The target was a bacterial chorismate mutase.

Target sequence: MTNSIGCYSGLRRGDVRLRCRGIRGAITVSTNEKESILAAAKELLVEMTQANRIGVEDIAAILFTTTPDLNVEFPAAATRELGWPPNLALLCGHEMNVAHDLPHCLRILMLINTEKELDDIRHVYLGEAKRLKNETSLSIGGNT

Starting minibinder sequence: QTFEEDRRDIRIAFMHMEQAAYDQWEKDNGGADPKERQAGYEKIMDVLEGKQDAAIEYARRQHQ

Backbone model:
Amino acid sequence: MTNSIGCYSGLRRGDVRLRCRGIRGAITVSTNEKESILAAAKELLVEMTQANRIGVEDIAAILFTTTPDLNVEFPAAATRELGWPPNLALLCGHEMNVAHDLPHCLRILMLINTEKELDDIRHVYLGEAKRLKNETSLSIGGNT
Amino acid sequence: QTFEEDRRDIRIAFMHMEQAAYDQWEKDNGGADPKERQAGYEKIMDVLEGKQDAAIEYARRQHQ
């Protein structure tokens, strides 16, 4: 178990603890087609791992949601196309169908083991989903 | 191929290079103390990030 920054638990004087942190990601998908969904999922997954400097071995689980208008492929299949371990814990579902939500949107919640503080986590918003960055700060909970 | 497709391919390639570099560094330095290993990982990531940025910039110029 030596292929992540945090997997060697002795990086700090023996009392260092890895913490579970979540990385949020979102991207818009051009069309409801298998190739489009998988390309967008791959792009978002790579961006999330690189922005946070984590290895695949640091990932505890990945949760995918799509708006209901993206329903022809499981976005989790992108991890297989990236060559990621087949035994990663993955879950796909549809996002809450809220009337004013951004259409054609793929969201990822990636759970990681890390020494990073909450404020050091970099969330990733690509394409038209960049609008969600401003909407998800302190306004989550119906403040729009 | 579009620039956006090139950028995606470059980032995927560097993600794999980062994993390979981490694995090789760990094999070569498994006896180093944990702080030295952490510092080595960060140096590798800094170098690869710079190379990735340069590759993306080169690809951008090819599509202008």

Every structure and effect on binding described here was a computed prediction rather than a measurement.

## Round 1: E42R

E42R reversed the charge of a residue in binder helix 2 that formed a salt bridge with target R53. With this change, the binder was predicted to hold the target less firmly. The variant could not be placed reliably, but repulsion between the two arginines was a plausible cause. The starting design remained the parent sequence.

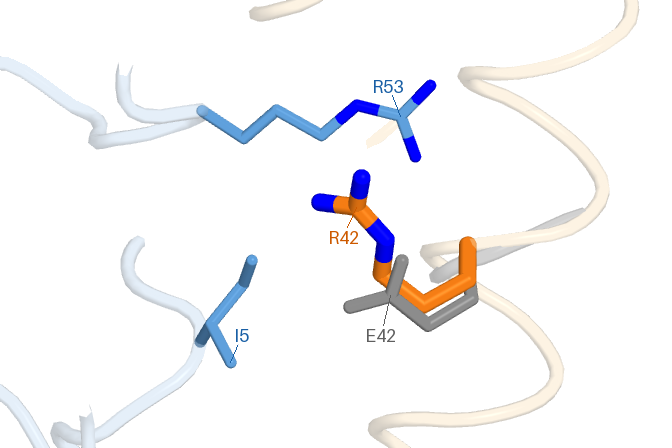
E42R overlaid on the parent pose near target I5 and R53, with the old side chain in gray, the new one in orange and target residues in blue. These views use one predicted model apiece and draw its polar contacts as dashes; only those that persist from model to model count as bonds in the text.

## Round 2: E4H and M45A

E4H replaced a helix 1 residue with no steady target contact, and M45A shortened a helix 2 side chain lying against target R53. Where both changes were made, predicted affinity climbed sharply, and both were carried forward. Binder H4 hydrogen-bonded to target E43, while A45 still met target R53. The pose shifted: binder Q19 gained packing against target G55 and hydrogen bonds to the backbone of I54 and V56, and binder M15 left target W84. Removing an acid near an acid may have helped, as may reducing bulk, but neither change was tested alone.

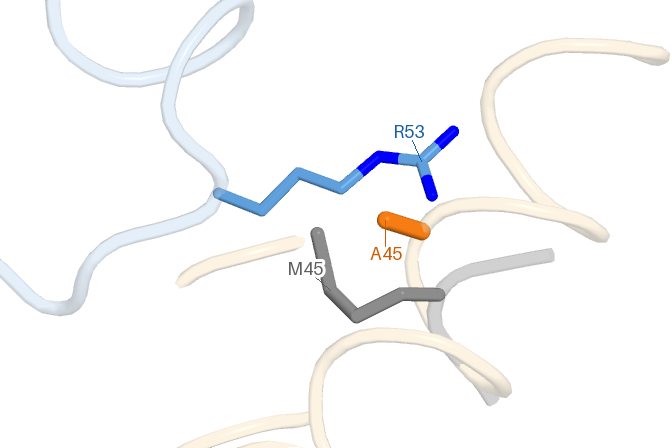
M45A beside target R53.

## Round 3: H16Q

H16Q altered a helix 1 residue that only grazed target L82. The predicted result was a loss of binding, and the parent sequence was retained. Glutamine grazed L82 too, but binder Q19 lost its hydrogen bond to the target I54 backbone, and binder Y22 lost contact with target R53. Histidine may therefore have helped to seat the neighboring stretch of helix.

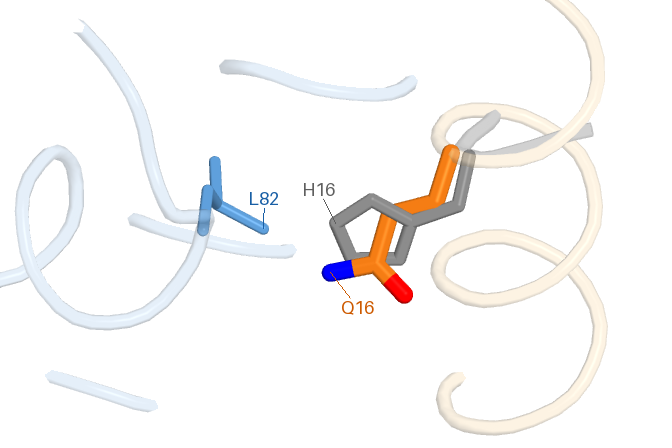
H16Q beside target L82.

## Round 4: M15F

M15F introduced an aromatic ring in helix 1, where methionine rested on target V46 and L82. Computed against the parent sequence, the outcome was positive for binding, and the change was kept. Phenylalanine contacted target V46, V56 and W84. Binder H16 settled against target L82, while binder I12 left target K42 and L82. The ring probably suited this hydrophobic patch better than the flexible methionine had.

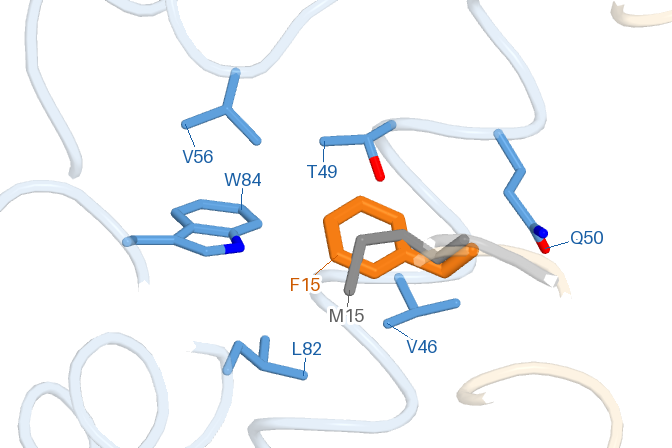
M15F among target V46, T49, Q50, V56, L82 and W84.

## Round 5: E42D

E42D shortened the helix 2 acid, which by then formed salt bridges with target R53 and K116. Once the change was made, the modelled interaction was about as strong as before, and the parent sequence stood. Aspartate kept only the R53 bridge, and binder Y22 lost contact with target G55. The bridge to K116 thus appeared to contribute little.

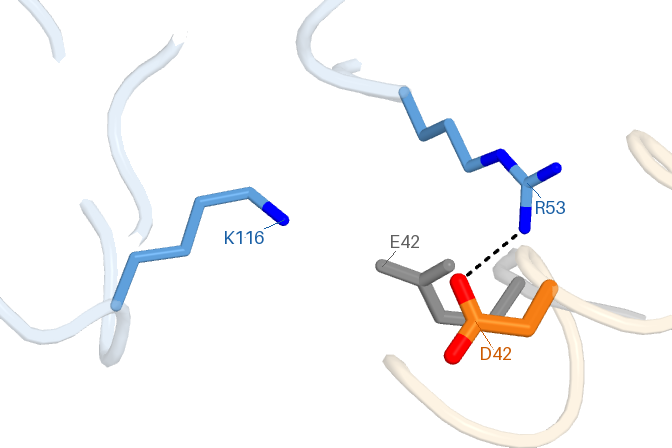
E42D with target R53 and K116.

## Round 6: Y41D

Y41D replaced a helix 2 tyrosine that lightly brushed target R53, I54, G55 and D58. In comparison to the parent sequence, the variant showed a large loss of predicted affinity and was set aside. The aspartate lay close to target E57 and D58. Repulsion among these acids was a likely cause, perhaps compounded by removal of the ring.

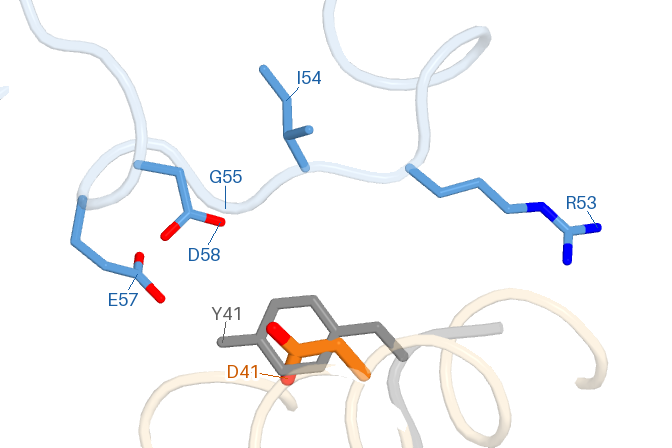
Y41D near target R53, I54, G55, E57 and D58.

## Round 7: E26D

E26D shortened a helix 1 glutamate that made no lasting contact with the target. With E26D, the binder was predicted to hold the target more firmly, and the variant became the parent sequence. The aspartate sat near the like charge of target E57, and binder Y22 lost its packing against target G55. These contacts did not explain the gain.

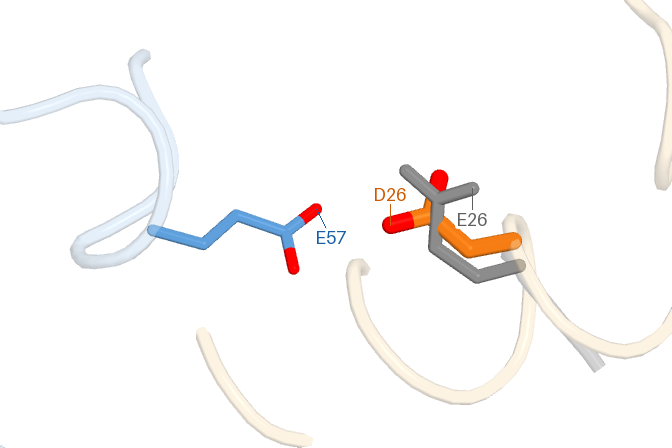
E26D near target E57.

## Round 8: R7K and Q52E

R7K altered a helix 1 residue salt-bridged to target E47, and Q52E placed a charge on a helix 2 residue hydrogen-bonded to target Q50. Where the pair was introduced, computed affinity fell, and neither change was kept. Binder K7 found no steady partner, E52 only skimmed target Q50, and binder R8 lost contact with target E43. Lysine may have lacked the necessary reach, and glutamate cannot donate a hydrogen bond as glutamine can. Either change could have been responsible.

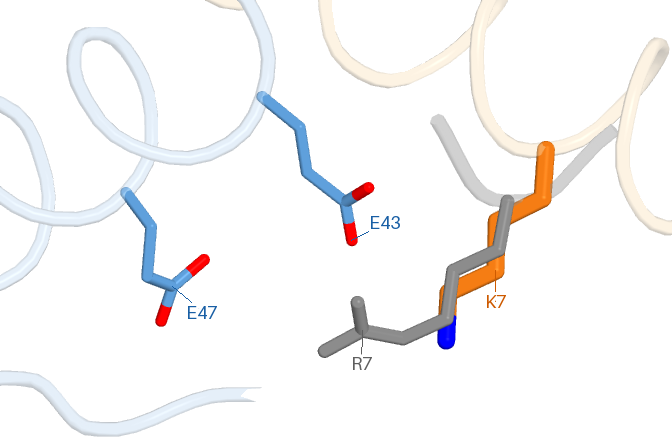
R7K with target E43 and E47.

## Round 9: F15D and K35A

F15D replaced the helix 1 ring that lay against target V46, T49, Q50, V56 and W84, while K35A trimmed a helix 2 lysine touching target V16. The expected result was a severe loss of binding, so the parent sequence was retained. No dependable pose emerged. Burying a carboxylate in a hydrophobic patch was the likelier cause, although a contribution from K35A could not be excluded.

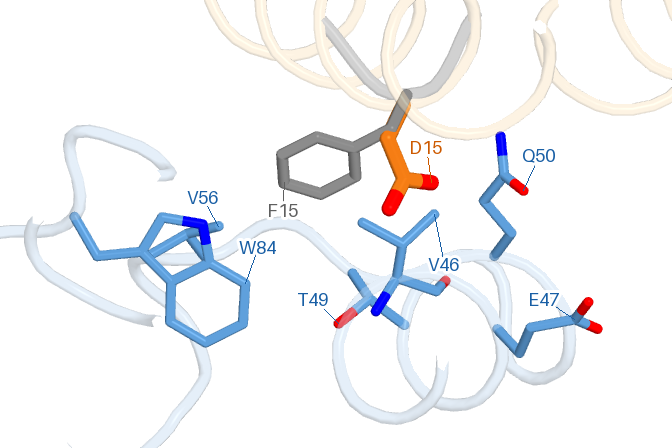
F15D overlaid on the parent pose among target V46, E47, T49, Q50, V56 and W84.

## Round 10: E49M

E49M removed a helix 2 acid that paired with target R53. The computed outcome was essentially flat for binding, and the change was not adopted. Methionine made only glancing contact with R53, but binder E18 gained a hydrogen bond to target Q50, and binder Y41 packed against target I54. These contacts may have compensated, or binder E42 and D46 may have been sufficient partners for the arginine.

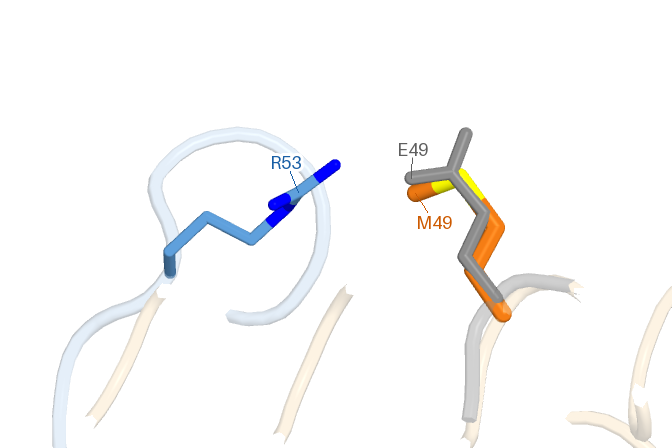
E49M beside target R53.

## Round 11: A45K and D46A

A45K and D46A altered adjacent helix 2 residues, the first resting against target R53 and the second forming a salt bridge with it. Once both were made, the predicted interaction was badly undermined, and the pair was dropped. The binder's placement became uncertain. A long, positive side chain beside R53 and the removal of an acidic partner could each have been harmful, and their effects were not separated.

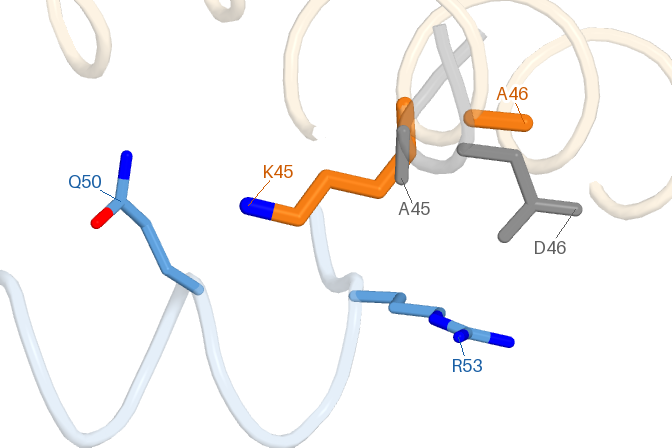
A45K and D46A with target Q50 and R53.

## Round 12: R37N

R37N replaced the helix 2 arginine that bridged to target E57 and D58. Relative to the parent sequence, the variant showed a large drop in modelled affinity and was not carried forward. Asparagine made no steady target contact, and binder K35 replaced Q38 against target E115. A short, neutral amide presumably could neither reach the acidic pair nor balance its charge.

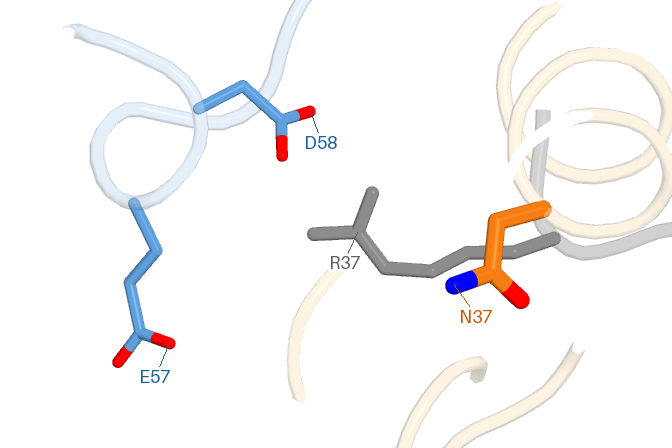
R37N with target E57 and D58.

## Round 13: Y22V

Y22V exchanged a helix 1 tyrosine, packed against target R53 and I54, for a small branched residue. With valine, the binder was predicted to hold the target far less firmly, so tyrosine was retained. The complex could not be modelled with confidence. Valine was probably too short to cover this target loop, and its modest helix propensity may have added to the cost.

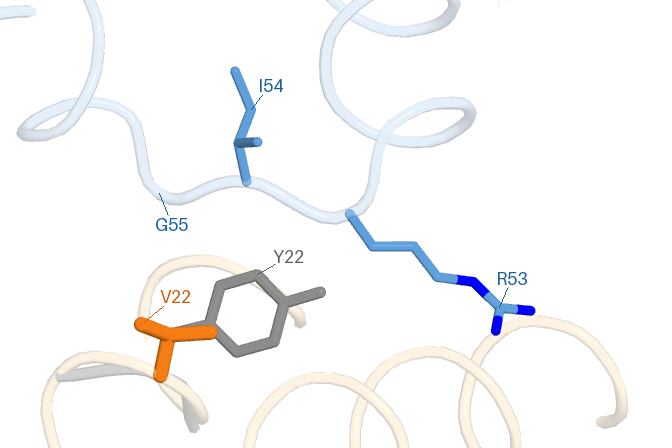
Y22V overlaid on the parent pose near target R53, I54 and G55.

## Round 14: E42P

E42P put proline into helix 2, where glutamate lay against target R53 and bridged to both R53 and K116. Where this change was made, predicted affinity fell steeply, and the parent sequence stood. No reliable binding arrangement was found. Proline lacks the backbone amide hydrogen that a helix uses, so it probably distorted the segment facing R53.

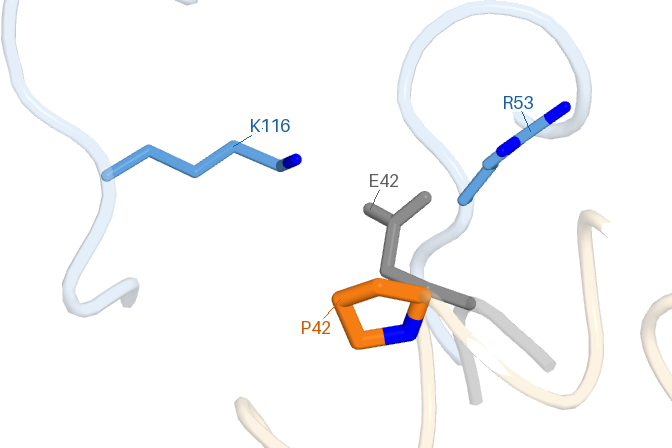
E42P overlaid on the parent pose with target R53 and K116.

## Round 15: R11L

R11L replaced a helix 1 arginine that packed and formed a salt bridge with target E47 and hydrogen-bonded to target Q50. The computed result was a large loss of binding, and the change was discarded. Leucine still touched E47 and made a backbone hydrogen bond with Q50, but the salt bridge was gone. Binder I12 and Y22 gained contacts with target L82 and G55, respectively, while binder F15 left target Q50. The added packing apparently could not replace the charge pair.

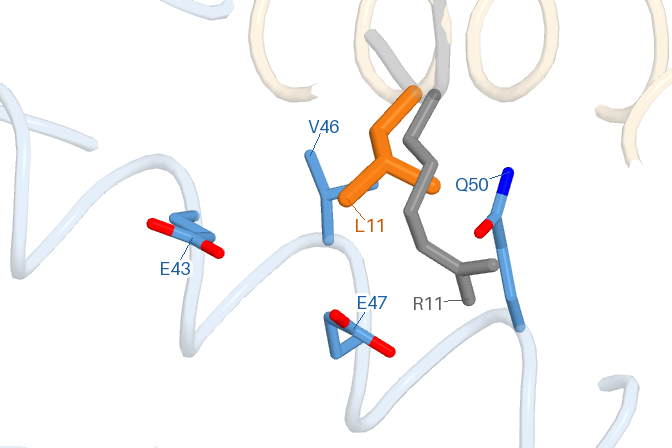
R11L near target E43, V46, E47 and Q50.

## Round 16: R11K

R11K put a different positive residue in place of the same arginine, the partner of target E47 and Q50. Computed against the parent sequence, the outcome was favorable for binding, and lysine was carried forward. It preserved the packing and salt bridge with E47 and the hydrogen bond to Q50, while binder K35 gained contact with target E115. Together with R11L, this suggested that positive charge mattered here, although the local contacts did not explain the advantage over arginine.

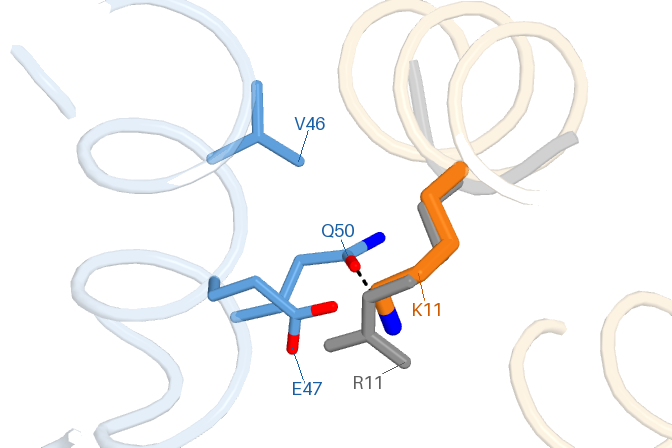
R11K near target V46, E47 and Q50.

## Round 17: E42N

E42N substituted a neutral amide for the helix 2 glutamate that bridged to target R53 and K116. Once it was made, the predicted strength of the interaction was roughly preserved, and the parent sequence was unchanged. Asparagine formed neither bridge and scarcely reached R53. The acid therefore seemed dispensable, and the losses with arginine and proline more likely reflected repulsion and backbone distortion.

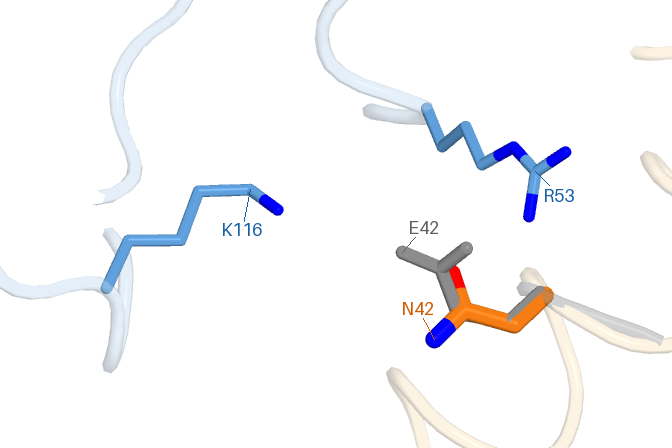
E42N with target R53 and K116.

## Round 18: F15S

F15S put a small polar residue in place of the helix 1 ring that contacted target V46, T49, V56 and W84. Compared with the parent sequence, the variant showed little change in predicted affinity, and phenylalanine stayed. Serine touched only V46, and binder Y22 traded contact with target R53 for G55. The contacts did not explain this tolerance. It suggested that the loss in round 9 arose from the added charge or from K35A, rather than simply from removal of the ring, although the parent sequences differed.

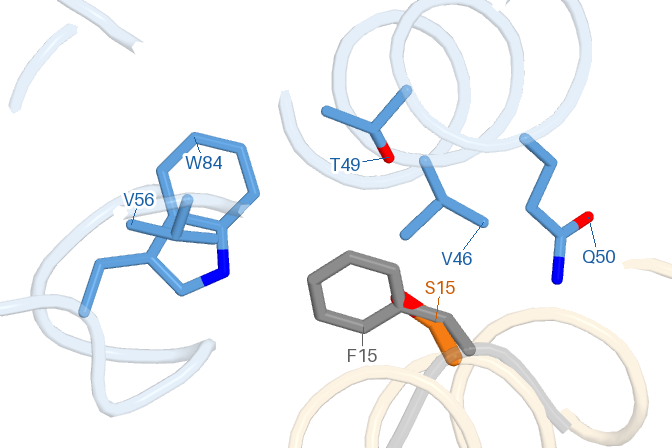
F15S among target V46, T49, Q50, V56 and W84.

## The final design and the target's preferences

The best design overall was that of round 16, which carried E4H, R11K, M15F, E26D and M45A and was predicted to bind far better than the starting design, with a confidently modelled interface.

Final sequence: QTFHEDRRDIKIAFFHMEQAAYDQWDKDNGGADPKERQAGYEKIADVLEGKQDAAIEYARRQHQ

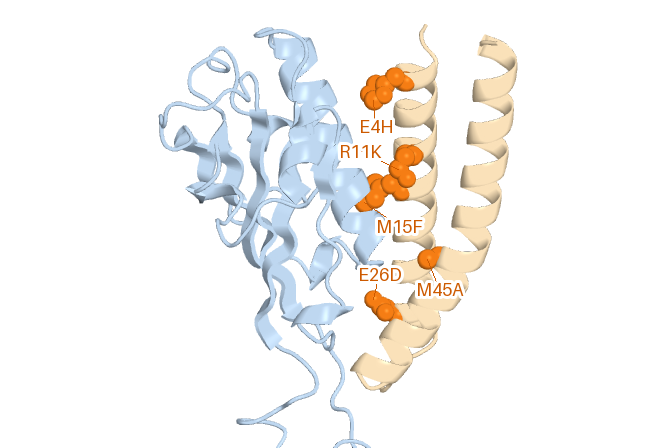
The final complex, with the target in pale blue, the binder in pale orange and side chains that differ from the start as orange spheres.

The predictions favored positive binder residues opposite the target's acids: lysine, or less well arginine, at position 11 against target E47, and arginine at 37 against target E57 and D58. They also favored tyrosine at 22 over the target loop at R53 and I54, and histidine at 16 beside target L82. At binder position 15, facing target V46, V56 and W84, phenylalanine outranked methionine, although serine later did about as well. Aspartate was preferred to glutamate at 26 for no evident reason. Support for binder H4 with A45, R7 with Q52, and A45 with D46 came only from paired changes.

Around target R53, the predictions tolerated losing the binder's acid at either 42 or 49, but disfavored arginine or proline at 42 and lysine at 45 combined with alanine at 46. They also argued against an acid at binder position 41 near target E57 and D58, against the neutral replacements tried at 11 and 37, against valine at 22, and probably against a buried acid at 15.